# Side-chain swaps in a minibinder against a Pseudomonadota monooxygenase

The target was a monooxygenase from Pseudomonadota, possibly a single domain of the enzyme.

Target sequence: MFIAIVQIPMPGQRTKEQAISGAMNTAPQYLGMKGLLRKDYLNSDEGGGGIYQWESRAAAEAWYNDDWWQMMESRYGVRPTLTFYDSFFTVDNLAGTCLIDGEPVKSGS

Starting minibinder sequence: SEKEKKLDILEDGLRELKRLAEENGVPERFAVAFASDLKSLYNEVKGNLVDVTIEEVREAYRKSLRQFRKFIERRR

In silico complex, binder last:
């Protein structure tokens, strides 16, 4: 799997209700999106962000294009940080298994 | 009523953002992002969850439109 971490350094706090409301406005575009496995919306007193789990680097790079950078800067008034990680191994307690590159580990083959 | 005026301003803002997105070929993923603050404020005002003035509503409208027009201009 391929992980993208976005951080938006903005002062100020959102209430839990405000954060959920904003997330629900954009969530439909992510729900069912091809190439995206999961997005966590992040909130803190120092700013917001997102953790994105992508199927591939190509899927992530297609999403974080020049228009994306301009949208982020125009909307928030700051340039976010974007950091990529390869995630070769996952513990997924919701699925009850470990994953290698998103595939369940097969025992003893 | 004052509540109805606030909601009318916010609906006009959402409608204008949609119109600008369609006219300028802006993909929906970006149009949704710029509309989010007005949509949230609309729901908060409608549900009596916030105590904002009409001028604060007008400023939210102006800010969202200014940000979106800046994005559209930069894409050229």
């Amino acid at each position: 799997m391929f992980i993208a971490i976005v951080q938006i350094p903005m002062p100020g706090q959102r209430t839990k209700e405000q954060a959920i409301s904003g997330a629900m406005n954009t969530a439909p575009q992510y729900l069912g999106m091809k190439g995206l496995l999961r997005k966590d919306y992040l909130n803190s007193d120092e700013g917001g962000g997102g953790i994105y789990q992508w199927e591939s680097r190509a899927a992530a790079e297609a999403w974080y294009n020049d228009d994306w950078w301009q949208m982020m800067e125009s909307r928030y008034g700051v340039r976010p940080t974007l950091t990529f990680y390869d995630s070769f191994f996952t513990v997924d307690n919701l699925a009850g298994t470990c994953l290698i590159d998103g595939e369940p580990v097969k025992s003893g083959s | 009523s004052e509540k109805e005026k606030k909601l009318d301003i916010l609906e006009d803002g959402l409608r204008e953002l949609k119109r600008l997105a369609e006219e300028n070929g802006v993909p929906e993923r970006f149009a949704v992002a710029f509309a989010s603050d007005l949509k949230s404020l609309y729901n908060e005002v409608k549900g009596n969850l916030v105590d904002v003035t009409i001028e604060e509503v007008r400023e939210a409208y102006r800010k969202s439109l200014r940000q979106f027009r800046k994005f559209i201009e930069r894409r050229r």

All structures and binding effects described here were computed rather than measured, and only experiments could confirm them.

## Round 1: F71Y

Phe71, in the binder's third helix, lay against the target's Asp67, Gln70 and Met71. Swapping it for tyrosine was predicted to be tolerated, with little net change, and the parent sequence was retained. The ring kept its neighbours and hydrogen-bonded to target Asp67. That gain may have been offset by losses elsewhere, including the hydrogen bond from binder Arg74 to target Ser74.

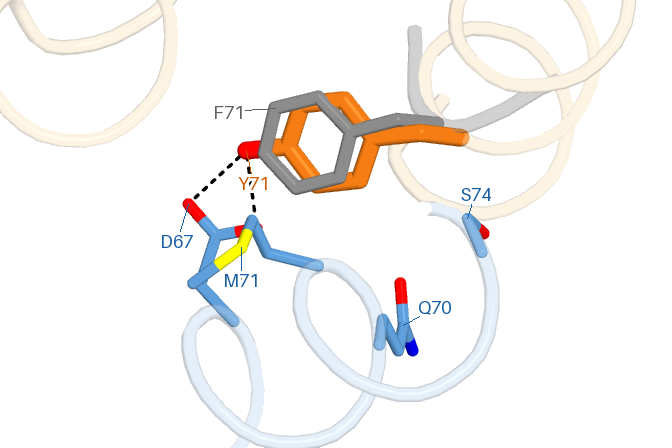
F71Y beside target Asp67, Gln70, Met71 and Ser74, with the old side chain in gray, the new one in orange and target residues in blue. These views use one predicted model apiece and draw its polar contacts as dashes; only those that persist from model to model count as bonds in the text.

## Round 2: R29Q

In the second helix, binder Arg29 rested against target Trp63 and hydrogen-bonded to its backbone. Glutamine here was predicted to be damaging. The shorter side chain touched target Gln29 instead, and binder Arg74 lost its bond to target Ser74. A new backbone hydrogen bond from binder Phe71 to that serine apparently did not compensate.

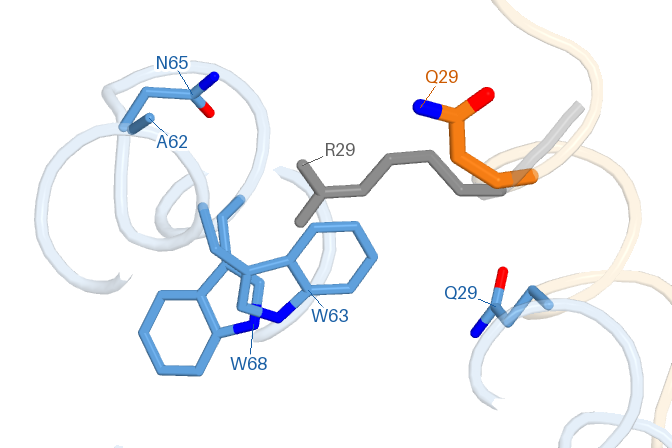
R29Q with target Gln29, Trp63 and Trp68.

## Round 3: F34H/K70R/F71L

Binder Phe34, in the second helix, contacted target Met71, Ser74 and Arg75. In the binder's third helix, Lys70 grazed target Ser74, and Phe71 covered target Asp67, Gln70 and Met71. The combination was predicted to be severely damaging, and no reliable binding arrangement emerged. Replacing both phenyl rings may have disrupted the packing around target Met71, although the swaps could not be judged separately.

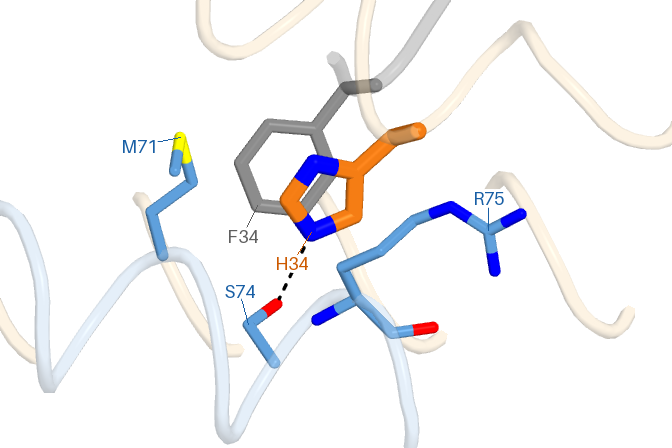
F34H with target Met71, Ser74 and Arg75.

## Round 4: V32I/S36A/R74S

On the binder's second helix, Val32 touched target Thr26 and Ser36 hydrogen-bonded to target Asn25, while Arg74 on the third bonded to target Ser74. Together the swaps were predicted to be damaging. The complex could not be modelled with confidence, but the loss of the serine hydroxyl and the arginine's reach offered a plausible explanation.

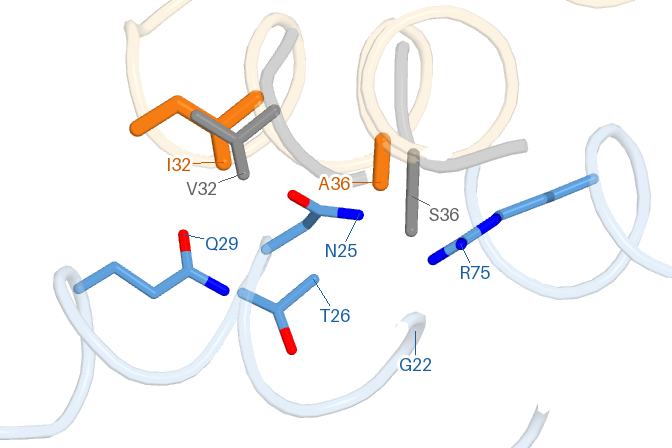
S36A and V32I with target Gly22, Asn25, Thr26 and Gln29.

## Round 5: R29H/R75Q

Binder Arg29 engaged target Trp63, and binder Arg75, in the third helix, formed a salt bridge with target Asp67. Replacing both was predicted to be highly damaging and left the binder's placement uncertain. Glutamine cannot supply a positive charge to the aspartate, which may have mattered, though the histidine could also have contributed.

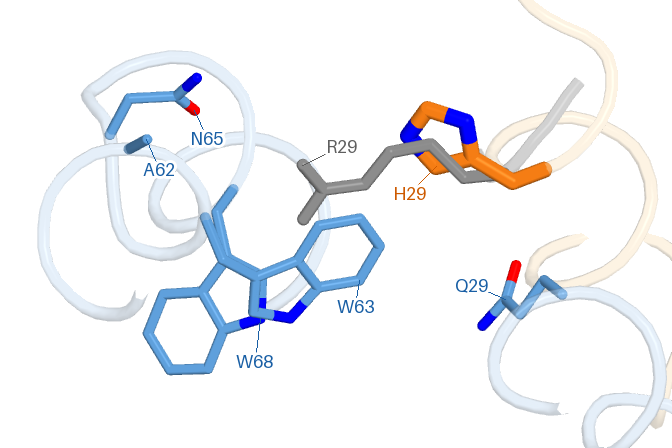
R29H with target Gln29, Trp63 and Trp68.

## Round 6: F30H

Phe30, early in the binder's second helix, nestled against target Asp67, Trp68 and Met71. On this parent sequence, histidine was predicted to be severely damaging. No dependable model of the complex resulted. With the surrounding binder residues as they then stood, a smaller, more polar ring may have been a poor substitute beside the tryptophan and methionine.

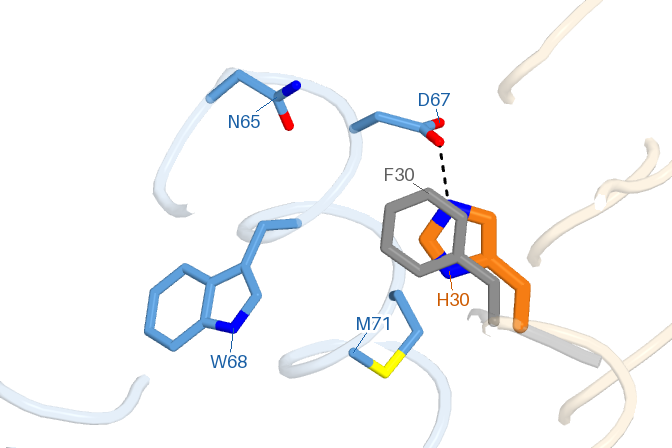
F30H with target Asp67, Trp68 and Met71.

## Round 7: K39E

Binder Lys39 lay along target Asn25 from the second helix. Reversing its charge with glutamate was predicted to be damaging, and the docking became uncertain. Glutamate offers a shorter aliphatic stem for such a contact, but the lysine had no salt bridge with the target to lose, so the cause remained unclear.

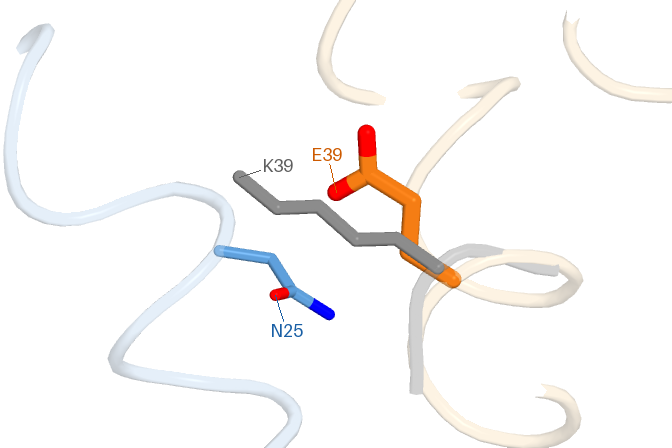
K39E next to target Asn25.

## Round 8: F71M

This swap put methionine in place of binder Phe71, the ring against target Asp67, Gln70 and Met71. It was predicted to be strongly damaging, with no trustworthy placement of the binder. Since tyrosine had been tolerated, the position seemed to need a flat aromatic surface that a flexible hydrophobic chain could not provide.

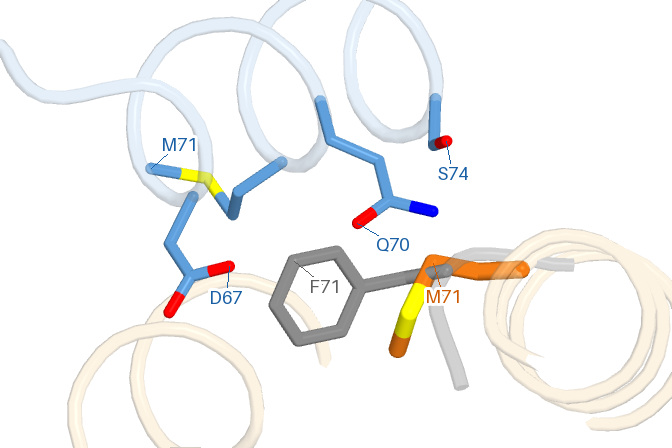
F71M with target Asp67, Gln70, Met71 and Ser74.

## Round 9: V32L/K39L/Q67E

Binder Val32 and Lys39 touched target Thr26 and Asn25, respectively. Binder Gln67, in the third helix, contacted target Ser74 and Arg75 and hydrogen-bonded to the latter's backbone. The set was predicted to be very damaging and yielded no credible complex. Glutamate lacks the amide that lets glutamine donate a bond to a backbone carbonyl, but either leucine might also have been responsible.

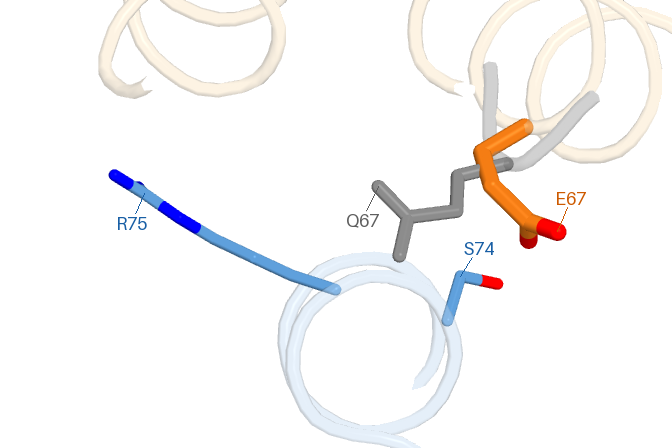
Q67E with target Ser74 and Arg75.

## Round 10: F34G/K39R/F71N

Binder Phe34 and Phe71 both bordered target Met71, while binder Lys39 met target Asn25. Severe damage was predicted for this combination, and the binding geometry was unresolved. Glycine and asparagine removed much of the nonpolar surface, and glycine tends to destabilize helices, so both were likelier causes than the conservative arginine swap.

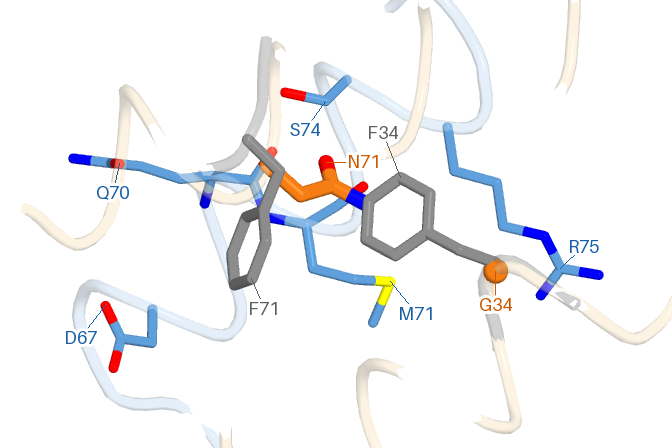
F71N and F34G, laid onto the earlier design's pose, with target Asp67, Gln70, Met71, Ser74 and Arg75.

## Round 11: R29S/F71Y

Binder Arg29 was hydrogen-bonded to the backbone of target Trp63, and binder Phe71 sat against target Asp67, Gln70 and Met71. The pair of swaps was predicted to be advantageous, and the variant became the parent sequence.

Binder Ser29 touched target Gln29 and Trp63, and binder Phe30 now reached Trp63 too. Binder Tyr71 kept the ring contacts, hydrogen-bonded to target Asp67 and bonded through its backbone to target Ser74, although binder Gln67 and Arg74 lost contacts with that serine. Because F71Y alone had been neutral, the gain appeared to require R29S, at least alongside tyrosine. A small residue may have allowed a closer fit than glutamine had.

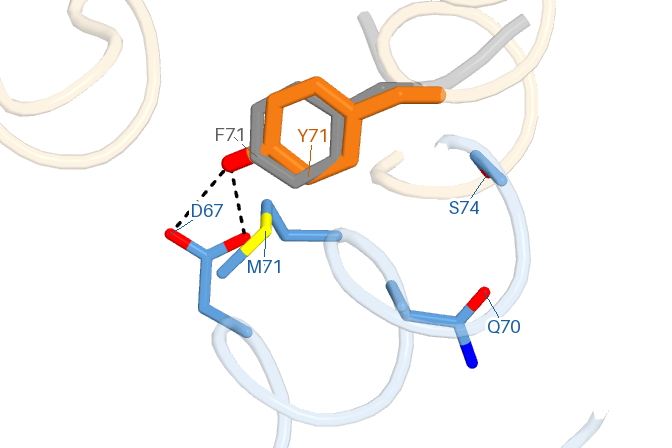
F71Y with target Asp67, Gln70, Met71 and Ser74.

## Round 12: E44L

Binder Glu44, toward the end of the second helix, only brushed target Gln18. Leucine was predicted to be highly damaging here. It made the same marginal contact, so the interface did not explain the result.

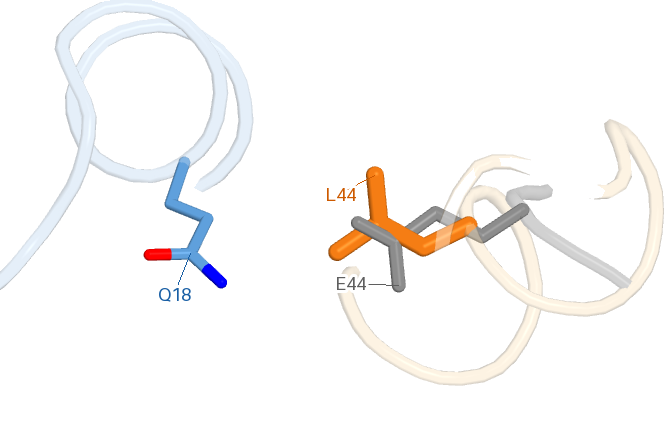
E44L near target Gln18.

## Round 13: E28Y/E44Q/K70E

These binder residues were all peripheral: Glu28 grazed target Gln29, Glu44 target Gln18, and Lys70 target Ser74. Changing them together was predicted to be damaging. Binder Tyr28 and Gln44 found no consistent partner, and Glu70 remained at the fringe of target Ser74. Such small contact changes gave no clear reason, though the altered charges might have affected the binder itself.

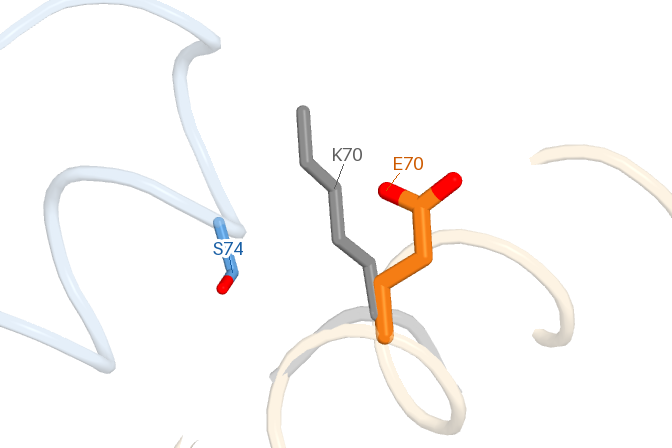
K70E near target Ser74.

## Round 14: S36P/E44R/R74K

In this parent sequence, binder Ser36 hydrogen-bonded to target Asn25 and the backbone of target Gly22. Binder Glu44 skimmed target Gln18, and binder Arg74 formed a salt bridge with target Glu73. The swaps were predicted to be severely damaging, with no convincing bound arrangement. Proline was the leading suspect, since it removes the hydroxyl and distorts helices, but it was not tested alone.

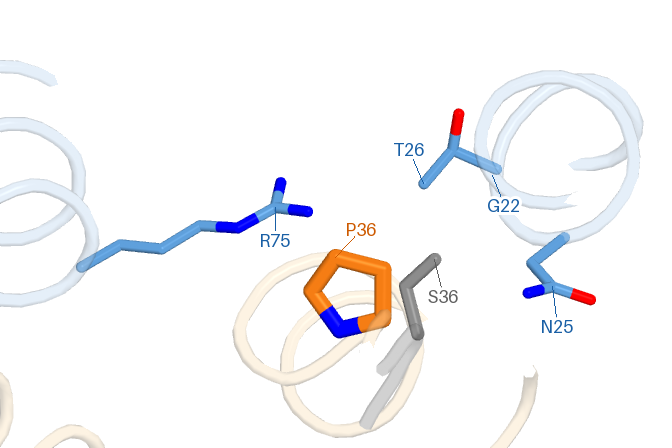
S36P, laid onto the earlier design's pose, with target Gly22, Asn25, Thr26 and Arg75.

## Round 15: A33E

Binder Ala33, in the second helix, touched target Arg75 and hydrogen-bonded to it through the binder backbone. Glutamate was predicted to be advantageous and was carried into the new parent sequence. It kept those interactions, lay against target Met71 and gained a hydrogen bond to target Tyr76. The longer side chain probably filled space that alanine had left open, with its carboxylate reaching the tyrosine hydroxyl.

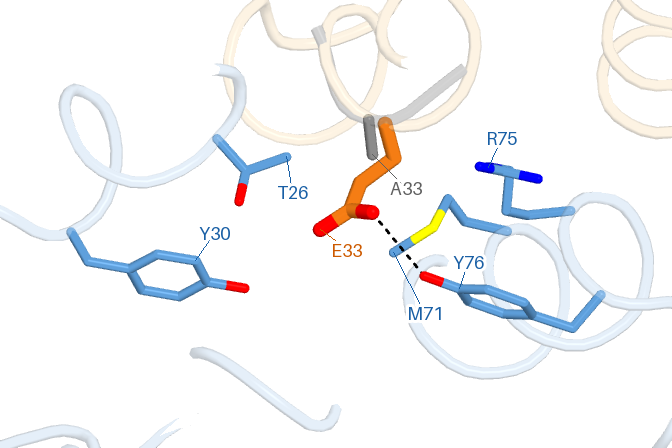
A33E with target Thr26, Tyr30, Met71, Arg75 and Tyr76.

## Round 16: F34E/D37E/R75F

Binder Phe34 contacted target Met71, Ser74 and Arg75. Salt bridges joined binder Asp37 to target Arg75, and binder Arg75 to target Asp67. This combination was predicted to be strongly damaging, and no reliable complex was obtained. It placed a charge at a packing position, lengthened one salt-bridge partner and removed another, any of which could have contributed.

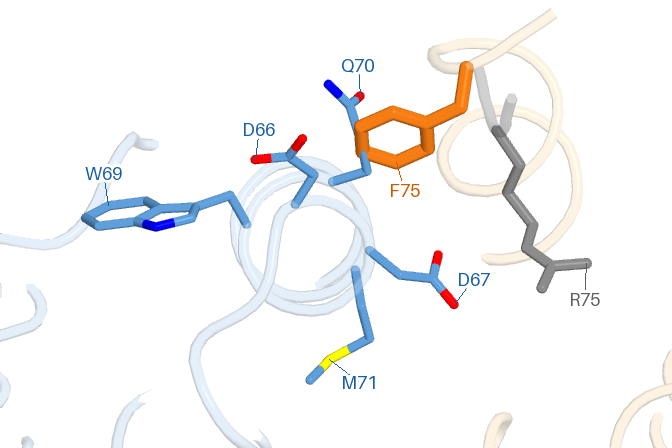
R75F, laid onto the earlier design's pose, with target Asp67, Trp69, Gln70 and Met71.

## Round 17: L17I/P27I/F30H

Binder Leu17, in the first helix, had no persistent target contact, and Pro27, in the following loop, grazed target Asp67. Binder Phe30 lay against target Trp63, Asp67, Trp68 and Met71. The three swaps were predicted to be advantageous, and all entered the parent sequence.

Binder His30 hydrogen-bonded to target Asp67 and stayed against Met71, giving up the tryptophans. Binder Ile27 brushed target Trp63, Ser29 lost its contact there, and Ile17 remained outside the interface. F30H had been severely damaging on the starting sequence, so its effect evidently depended on context. The isoleucines or the previously adopted swaps may have positioned the histidine to reach the aspartate, but no single swap could be credited.

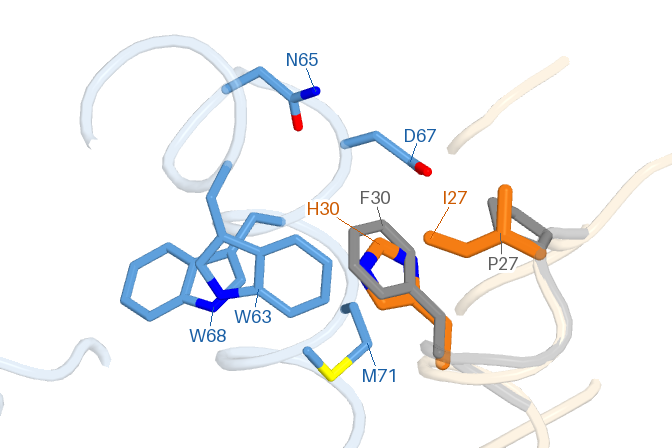
F30H and P27I with target Trp63, Asp67, Trp68 and Met71.

## Round 18: N43D/E44L/R74K

Binder Asn43 and Glu44 lightly touched target Asn25 and Gln18, respectively, while binder Arg74 skirted target Gln70, Glu73 and Ser74. The set was predicted to be damaging. Binder Asp43 stayed near Asn25, Leu44 had no lasting contact, and Lys74 no longer reached Glu73. These shifts explained little, although the result agreed with the earlier penalty for E44L.

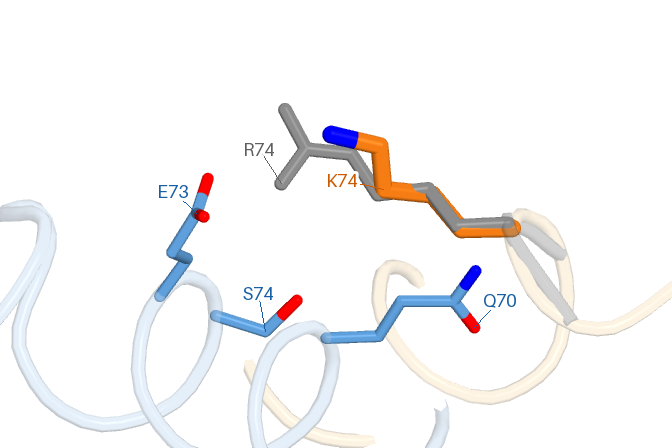
R74K with target Gln70, Glu73 and Ser74.

## Round 19: S36A

Binder Ser36 hydrogen-bonded to target Asn25 through both side chain and backbone. On its own, alanine was predicted to be damaging. It only grazed target Asn25 and Arg75, and binder Ser40 also lost its bond to target Ser21. The hydroxyl therefore seemed to hold this stretch of helix in register, consistent with the earlier results for combinations that replaced it.

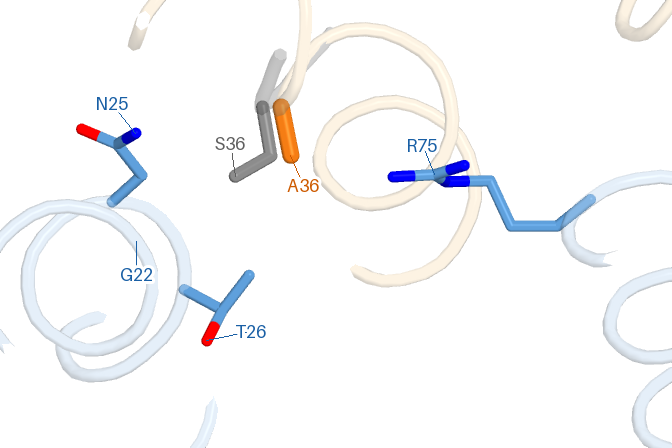
S36A with target Gly22, Asn25, Thr26 and Arg75.

## The resulting design

The best design was the parent sequence established in round 17, carrying L17I/P27I/R29S/F30H/A33E/F71Y. It was predicted to be far more favorable than the starting design, and its interface was modelled with confidence.

Final sequence: SEKEKKLDILEDGLREIKRLAEENGVIESHAVEFASDLKSLYNEVKGNLVDVTIEEVREAYRKSLRQFRKYIERRR

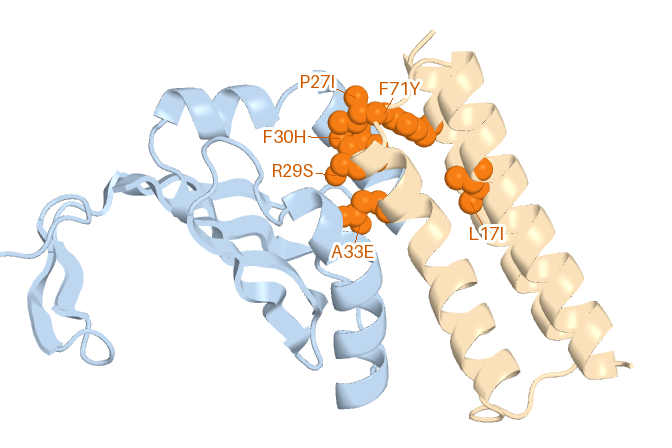
The final complex, with the target in pale blue, the binder in pale orange and the side chains that differ from the start as orange spheres.

## What the predictions favored for this target

The predictions favored aromatic packing around target Met71, bordered by polar partners. Binder position 71 accepted phenylalanine or tyrosine, the latter also bonding to target Asp67, whereas methionine was strongly disfavored. Binder Phe34 was retained throughout, although its replacements were tested only in combinations. Glutamate at binder position 33 gave the clearest single gain, adding contacts with target Met71 and Tyr76.

Target Asp67 also accepted a salt bridge from binder Arg75 and a hydrogen bond from binder His30. That histidine was favored only in the company of the other adopted swaps, including serine at binder position 29. Target Arg75 was met by the charge of binder Asp37 and by a hydrogen bond from binder Gln67 to its backbone. Around target Asn25 and Ser21, the models favored small hydroxyl side chains at binder positions 36 and 40, with direct evidence for Ser36, flanked by Val32 and Lys39.

The predictions argued against stripping out the aromatic rings at binder positions 34 and 71, removing the Ser36 hydroxyl, or placing glutamine at 29 or glutamate at 39. Combinations that removed binder Arg75 were also strongly disfavored. Every variant that replaced binder Glu44 fared worse despite its marginal contact, so a peripheral position could not be assumed free to change.